# Designing a minibinder against UPF0178 protein E7547_10240

Our target is the UPF0178 protein E7547_10240, from Oscillospiraceae.

Target sequence: MKIIIDADACPVVDIAVGIAKERNLECILVCDNTHFIQKDGAVTVIVDKGADSADCKIANLTEKSDVVITQDYGLAALVLGKGGKALNQNGLIYTDANIENLLFTRFIGKKERMAGNRTKGPKKRTAQNDADFIKAFNLCLDCN

Starting binder: SDDDDDDTIEELEEKIKILTKQFKKMMKEFLKYLKKYKGGKLSAKDLRDFYDEMEDFGNYLAKLEKQLKKKKAKQ

Here is the predicted structure of the unmutated complex.
């Protein structure tokens, strides 16, 4: 079992690498050549923009029982198809059972989320966002 | 965008209703493609390409809903 991080714009890299180190798990950071990220306890894989997408590289690296951290629903579907687990930076665990509803909510059902969230976008992470991620990530790792 | 500017509220509501049904069908087809991918009968690229088309359609639908909201606010 290894951890693969879609590292571009991922706010939980340090948390995920820290947990991977504590559990003695292999951790791979996949990023493009414009945003190089290097962390102690993880191996960085750089993807050239022109040849392969980071998504296809992550899908090819993904094996059964691997855990992938990503915000991208398309990549999440590819990981699920490989028998891997996928979650986002806020503790959302992607499953075959929820993917249809997640797509619906993203594109059609967004209206319910508009109440009171007008003042500014969720640019600023909170301690609760990190706690939700940690809980979900540990759940994914424990269930393998 | 260009073809939606002159739509009445009623025309836009009917368009959104029809396209929402089409998008739901597209999401169900995506799940069938995902199953083929899991069975080794579809490449990662083909699944990704389908998802990207579905995402583009969904974004267009979201744009239409935003336009409808604007037109209703001007009533």
């Amino acid at each position: 079992m290894k951890i693969i991080i879609d590292a571009d714009a991922c706010p939980v890299v340090d948390i995920a690498v820290g947990i991977a180190k504590e559990r003695n798990l292999e951790c791979i950071l996949v990023c493009d050549n414009t945003h190089f990220i290097q962390k102690d306890g993880a191996v960085t894989v750089i993807v050239d923009k022109g040849a392969d997408s980071a998504d296809c590289k992550i899908a090819n690296l993904t094996e059964k029982s691997d855990v992938v951290i990503t915000q991208d629903y398309g990549l999440a579907a590819l990981v699920l198809g490989k028998g891997g687990k996928a979650l986002n930076q806020n503790g959302l665990i992607y499953t075959d059972a929820n993917i249809e509803n997640l797509l619906f909510t993203r594109f059609i059902g967004k209206k319910e989320r508009m109440a009171g969230n007008r003042t500014k976008g969720p640019k600023k992470r909170t301690a609760q966002n990190d706690a939700d991620f940690i809980k979900a990530f540990n759940l994914c790792l424990d269930c393998n | 965008s260009d073809d939606d500017d002159d739509d009445t509220i009623e025309e836009l509501e009917e368009k959104i209703k029809i396209l929402t049904k089409q998008f739901k069908k597209m999401m169900k087809e995506f799940l069938k493609y995902l199953k083929k991918y899991k069975g080794g009968k579809l490449s990662a690229k083909d699944l990704r390409d389908f998802y990207d088309e579905m995402e583009d359609f969904g974004n267009y639908l979201a744009k239409l809903e935003k336009q409808l909201k604007k037109k209703k606010a001007k009533q």

Every structure and every effect on binding here comes from computation, not from experiment.

## The hydrophobic patch around target Phe107

We begin with binder mutations Met27Lys + Tyr37Lys, and with them the binder is expected to bind less tightly. Both sit on its first helix, where Met27 rests on target Leu103 and Phe104, while Tyr37 lies against target Leu78 and Gly81 and hydrogen-bonds to that leucine's backbone. The variant cannot be placed reliably. Charge probably suits these greasy surfaces poorly, though we cannot single out either lysine. The starting design remains our reference, the best so far, which only an improvement replaces.

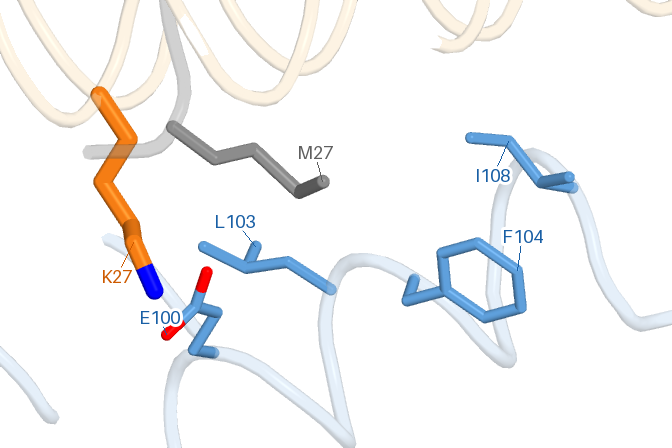
Met27Lys, laid onto the earlier design's pose near target Leu103 and Phe104, with the old side chain gray, the new one orange and target residues blue. Here and below, any dashes link polar atoms that lie close in one sampled model; only those that persist from model to model count as bonds in the text.

The Phe23Met mutant should bind the target more avidly than the reference. This first-helix position keeps its contacts with target Phe107 and Ile108, and Met54, on the binder's second helix, now reaches that phenylalanine too. Perhaps a flexible chain lets the patch settle better than a rigid ring does. We keep it.

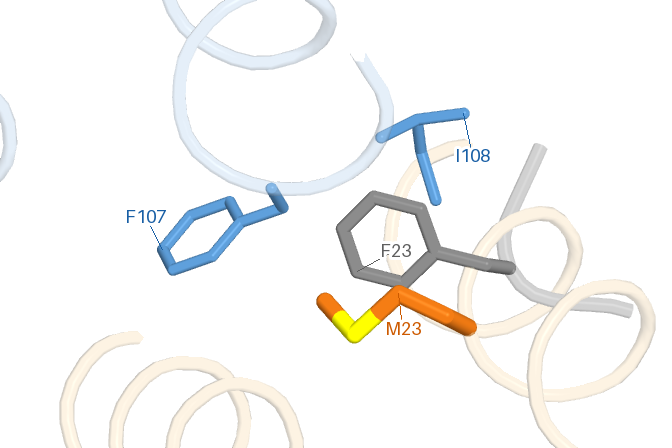
Phe23Met beside target Phe107 and Ile108.

With the reference as the baseline, Met54His sharply lowers predicted affinity. The methionine leans on target Phe107, whereas the histidine variant has no dependable pose. A polar ring is probably a poor substitute there.

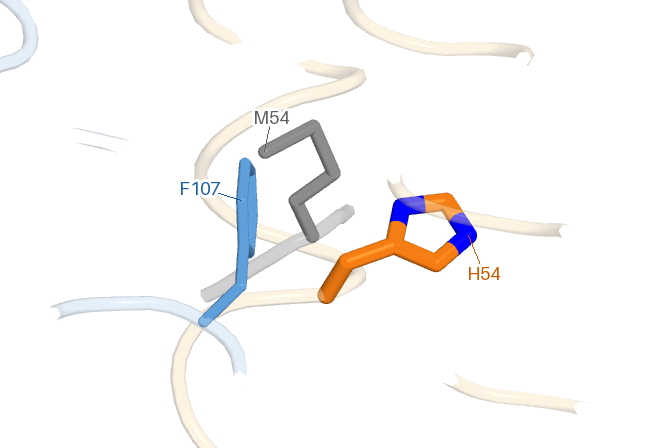
Met54His beside target Phe107.

With Met27Leu + Glu65Tyr, the binder is expected to bind more tightly. Leu27 holds on to target Leu103 and Phe104 but gives up Phe107 and Ile108. On the second helix, Glu65 only grazes target Met114, and the tyrosine finds no stable partner in this model. The contacts do not explain the gain, but both mutations go forward.

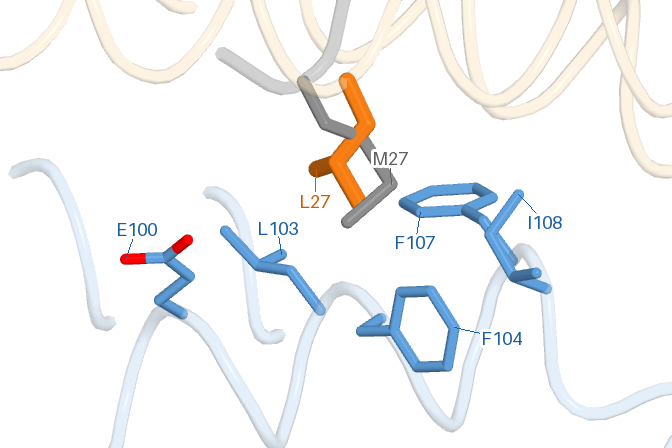
Met27Leu among target Leu103, Phe104, Phe107 and Ile108.

## Around target Gly74 and Leu78, and along the helices

The Arg48Gln + Asn59Leu mutant should bind far less avidly than the reference. On the binder's second helix, Arg48 forms salt bridges with target Asp55 and Asp72 and lies against Asp55, Cys56 and Leu78. Glutamine retains only the cysteine contact, while binder position 59 has no lasting contact either way. Lost packing may contribute, although neither mutation is tested alone.

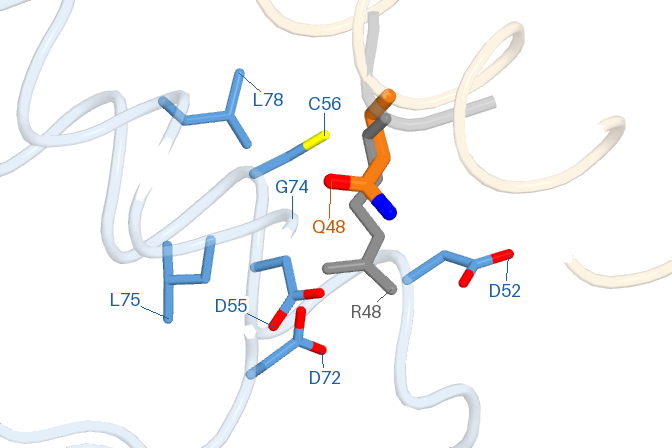
Arg48Gln near target Asp55, Cys56, Asp72 and Leu78.

Against the reference, Tyr51Asn greatly lowers computed affinity. This second-helix tyrosine touches target Tyr73, Gly74 and Phe107 and hydrogen-bonds to Arg106. With asparagine the binder's placement becomes uncertain, suggesting that a short polar chain cannot fill the ring's space.

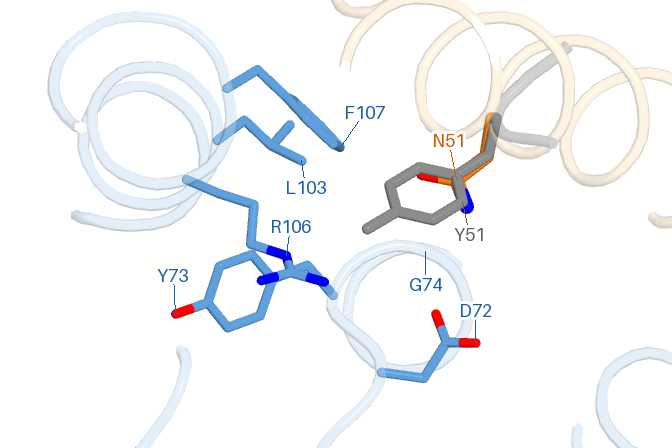
Tyr51Asn near target Tyr73, Gly74, Arg106 and Phe107.

With Met23Leu + Lys24Leu, the binder is expected to bind about as tightly. Back on the first helix, Leu23 meets target Phe107 and Ile108 as methionine does, and Leu24 adds target Phe104 to the lysine's contact with Ile108. Extra hydrophobic contact does not automatically pay, and we keep neither mutation.

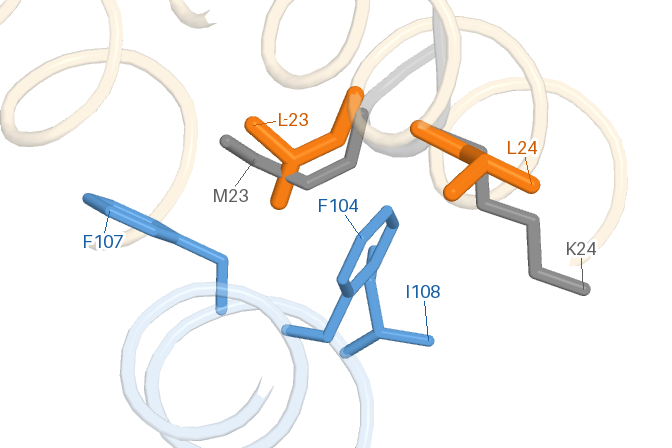
Met23Leu + Lys24Leu beside target Phe104, Phe107 and Ile108.

The Leu47Asn mutant should bind much less avidly than the reference. Leu47, on the binder's second helix, sits against target Leu78, and the variant yields no trustworthy pose. Asparagine is similar in size, so the likely trouble is a polar amide facing a nonpolar neighbour.

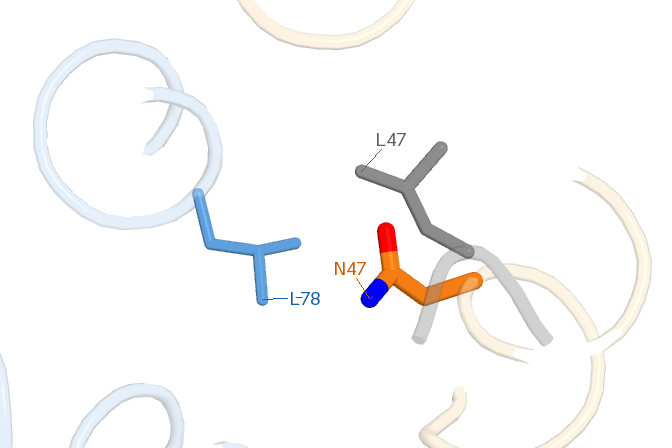
Leu47Asn beside target Leu78.

Relative to the reference, Glu29Gln + Ala62Asp raises predicted affinity. First-helix position 29 makes no steady contact before or after. On the second helix, Asp62 gains a salt bridge to target Lys111, where alanine has no partner. That charge pairing is a plausible reason, but the mutations arrive together, and together they join the reference.

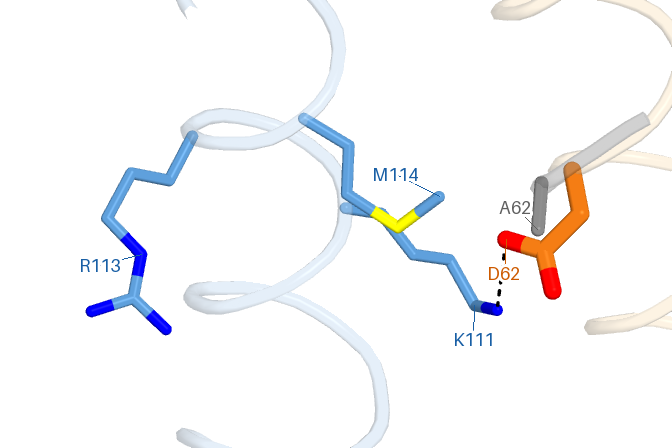
Ala62Asp near target Lys111, Arg113 and Met114.

With Leu47Ala + Arg48Met, the binder is expected to bind more tightly. Ala47 still touches target Leu78, and Met48 lies across target Asp55, Gly74 and Leu78. The arginine's salt bridges disappear, binder Phe30 leaves target Ala77, and binder Tyr37 loses its backbone hydrogen bond and its contact with target Gly81. Recall the amides we saw at 47 and 48: nonpolar packing seems to matter more here than charge pairing. We carry both mutations forward.

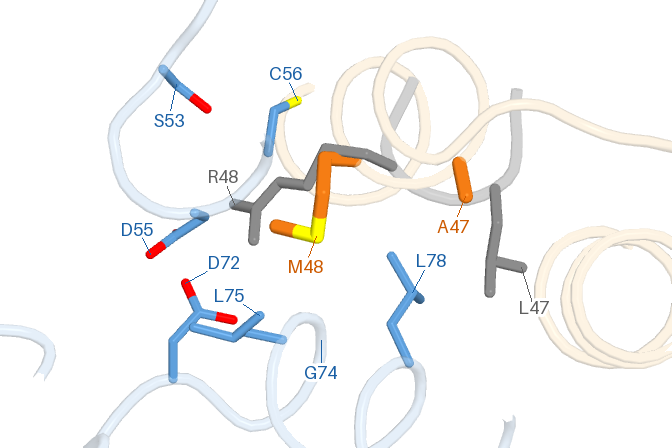
Leu47Ala + Arg48Met near target Asp55, Gly74 and Leu78.

## The rim at target Lys82 and the core alongside

The Asp7Leu + Tyr37Phe mutant should bind much as the reference does, so we leave it behind. Position 7, in a binder loop, engages the target in neither form. Phe37 rests on target Leu78 and Lys82 just as tyrosine does, and binder Leu34 picks up target Leu78.

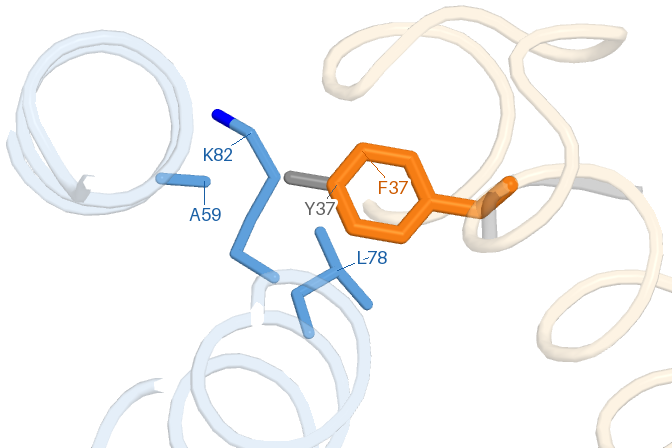
Tyr37Phe beside target Ala59, Leu78 and Lys82.

Compared with the reference, Lys28Ala + Tyr37Phe keeps modelled affinity near baseline. First-helix position 28 has no regular partner either way, and Phe37 preserves the tyrosine's contacts. Binder Leu34 gains target Leu78 and binder Tyr51 gains target Leu103, without evident benefit.

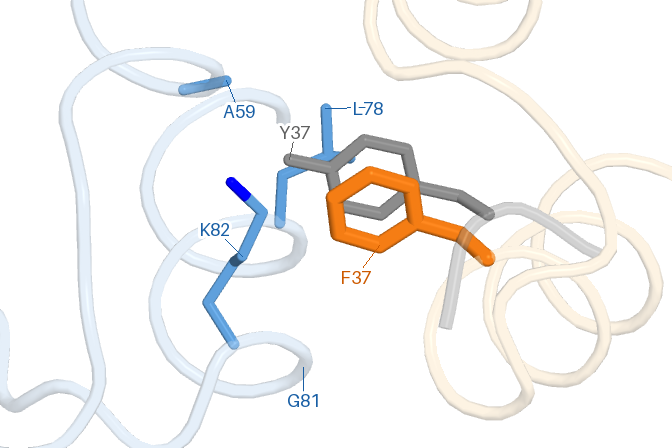
Tyr37Phe near target Leu78, Gly81 and Lys82.

With Tyr37Phe + Lys66Ala, the binder is expected to bind about as tightly. The ring keeps its neighbours, and binder Leu34 again reaches target Leu78. Trimming second-helix Lys66 removes a contact with target Asn117 that appears dispensable.

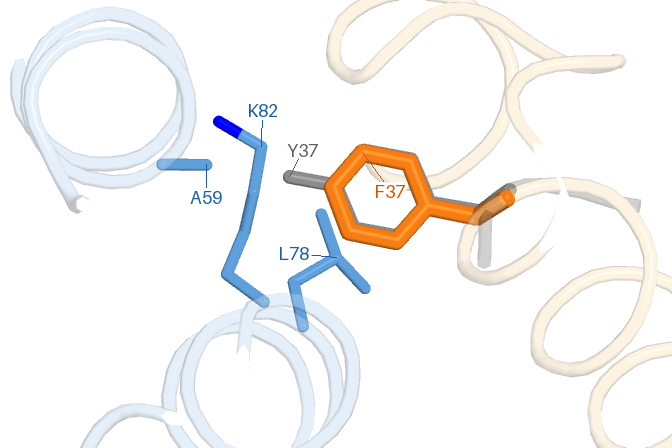
Tyr37Phe with target Ala59, Leu78 and Lys82.

The Leu27Glu mutant should bind less avidly than the reference. Where leucine nestles against target Leu103 and Phe104, glutamate merely brushes them and Glu100. A carboxylate is probably unwelcome on a hydrophobic patch, especially beside another acid.

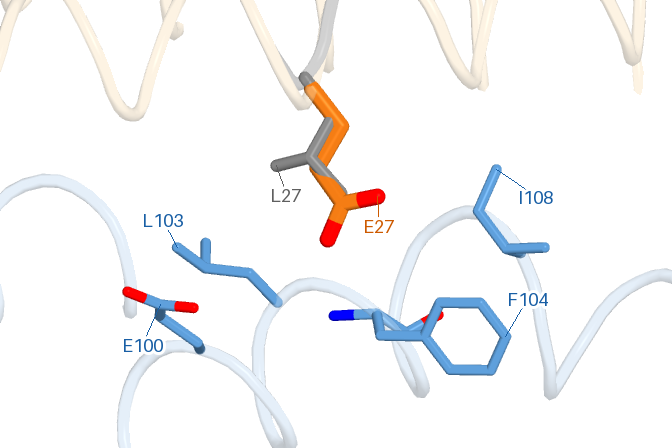
Leu27Glu near target Glu100, Leu103 and Phe104.

On its own, Tyr37Phe keeps predicted affinity near the reference baseline. Contacts with target Leu78 and Lys82 persist, and binder Leu34 gains that leucine once more. With the mutation isolated, we can infer that the hydroxyl adds little in this design. Tyrosine stays.

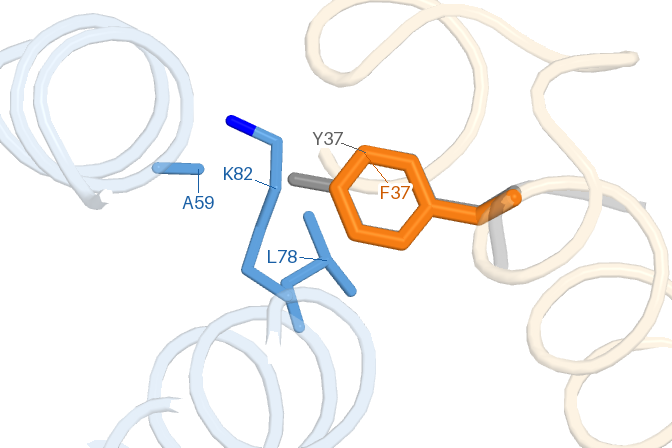
Tyr37Phe alongside target Ala59, Leu78 and Lys82.

With Lys69Ala, the binder is expected to bind roughly as tightly as before. This lysine, late in the second helix, touches target Met114, and alanine does not. The contact seems to contribute little.

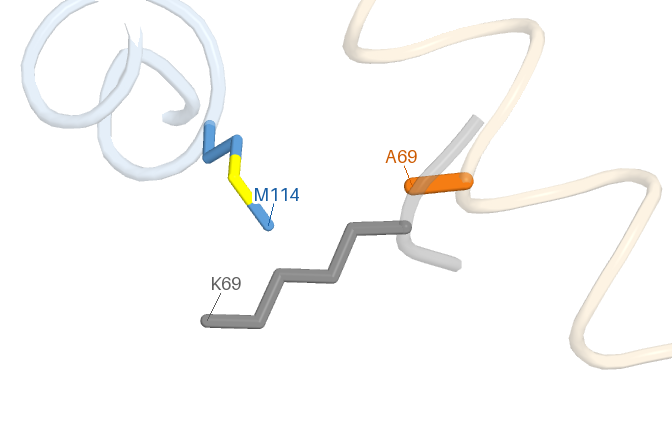
Lys69Ala beside target Met114.

The Lys25Arg + Tyr37Phe mutant should bind about as the reference does. First-helix position 25 stays positive and without a stable target contact. Phe37 again meets target Leu78 and Lys82, with binder Leu34 joining it on the leucine.

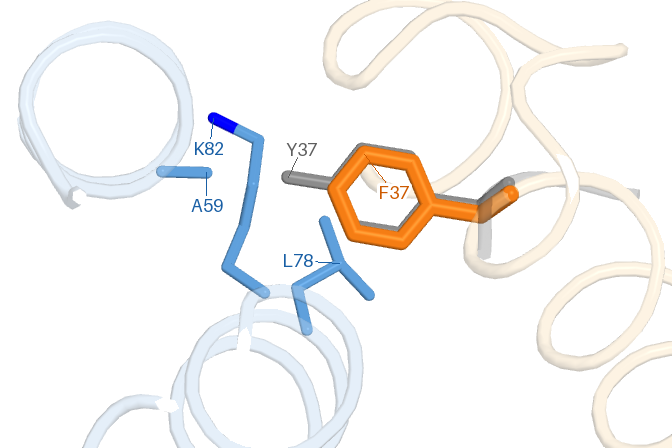
Tyr37Phe near target Ala59, Leu78 and Lys82.

With the reference as the baseline, Lys24Leu + Tyr51Leu steeply lowers predicted affinity. Binder position 24 shifts from target Ile108 to Phe104. Tyr51 spans target Tyr73, Gly74 and Phe107, here hydrogen-bonding to the glycine's backbone, whereas leucine only touches the glycine. Lys24Leu was tolerated in another pairing, so the lost tyrosine is the likelier cause, though this variant does not isolate it.

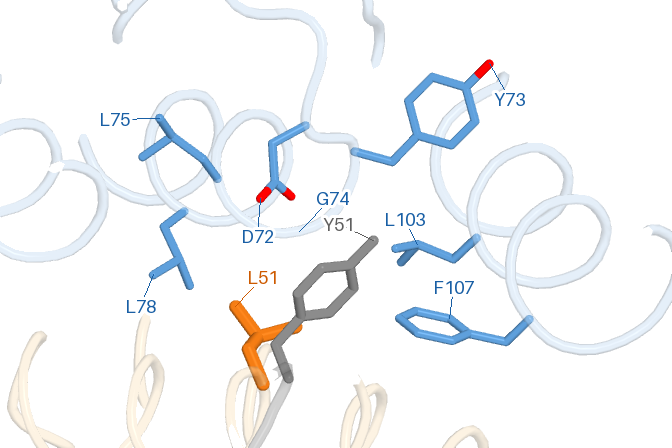
Tyr51Leu near target Tyr73, Gly74 and Phe107.

With Thr8Ser + Tyr37Phe, the binder is expected to bind about as tightly, and the reference stands. Binder loop position 8 has no settled contact in either form. Phe37 keeps target Leu78 and Lys82, and binder Leu34 makes its familiar added contact with that leucine.

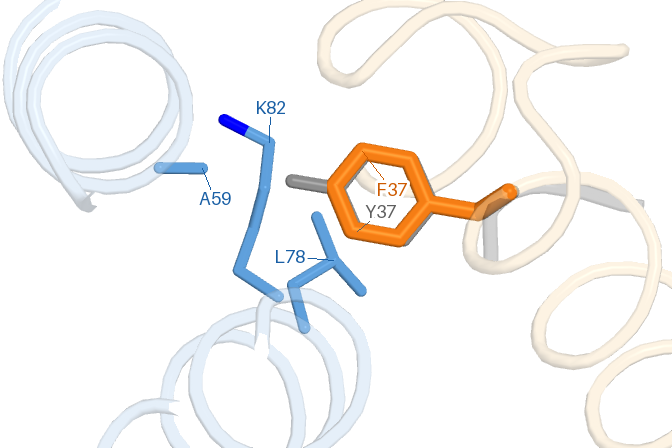
Tyr37Phe next to target Ala59, Leu78 and Lys82.

## The whole interface

The best design carries Phe23Met + Met27Leu + Glu29Gln + Leu47Ala + Arg48Met + Ala62Asp + Glu65Tyr. It is predicted to bind far more tightly than the start, with a confidently modelled interface. In this complex, binder Asp62 pairs with target Arg113 rather than Lys111, and binder Tyr65 rests on target Arg113 and Met114.

Final binder: SDDDDDDTIEELEEKIKILTKQMKKMLKQFLKYLKKYKGGKLSAKDAMDFYDEMEDFGNYLDKLYKQLKKKKAKQ

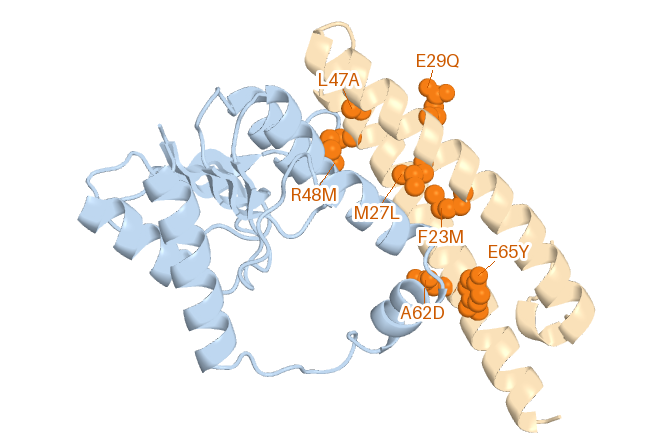
The final complex, with the target pale blue, the binder pale orange and side chains that differ from the start as orange spheres.

So what does this target want? The predictions favor a nonpolar face built from both binder helices: methionine or leucine at 23 against target Phe107 and Ile108, leucine at 27 against target Leu103 and Phe104, and methionine at 54 against target Phe107. They favor tyrosine at 51, reaching from target Tyr73 and Gly74 to Phe107. Around target Leu78, they favor alanine at 47 paired with methionine at 48, and accept either tyrosine or phenylalanine at 37. An acid at binder position 62 may help near target Lys111 and Arg113, while the binder's lysines at 66 and 69 seem optional.

The predictions argue against charge at binder position 27, polar amides at 47 and probably 48, histidine at 54, and trading the ring at 51 for a smaller side chain.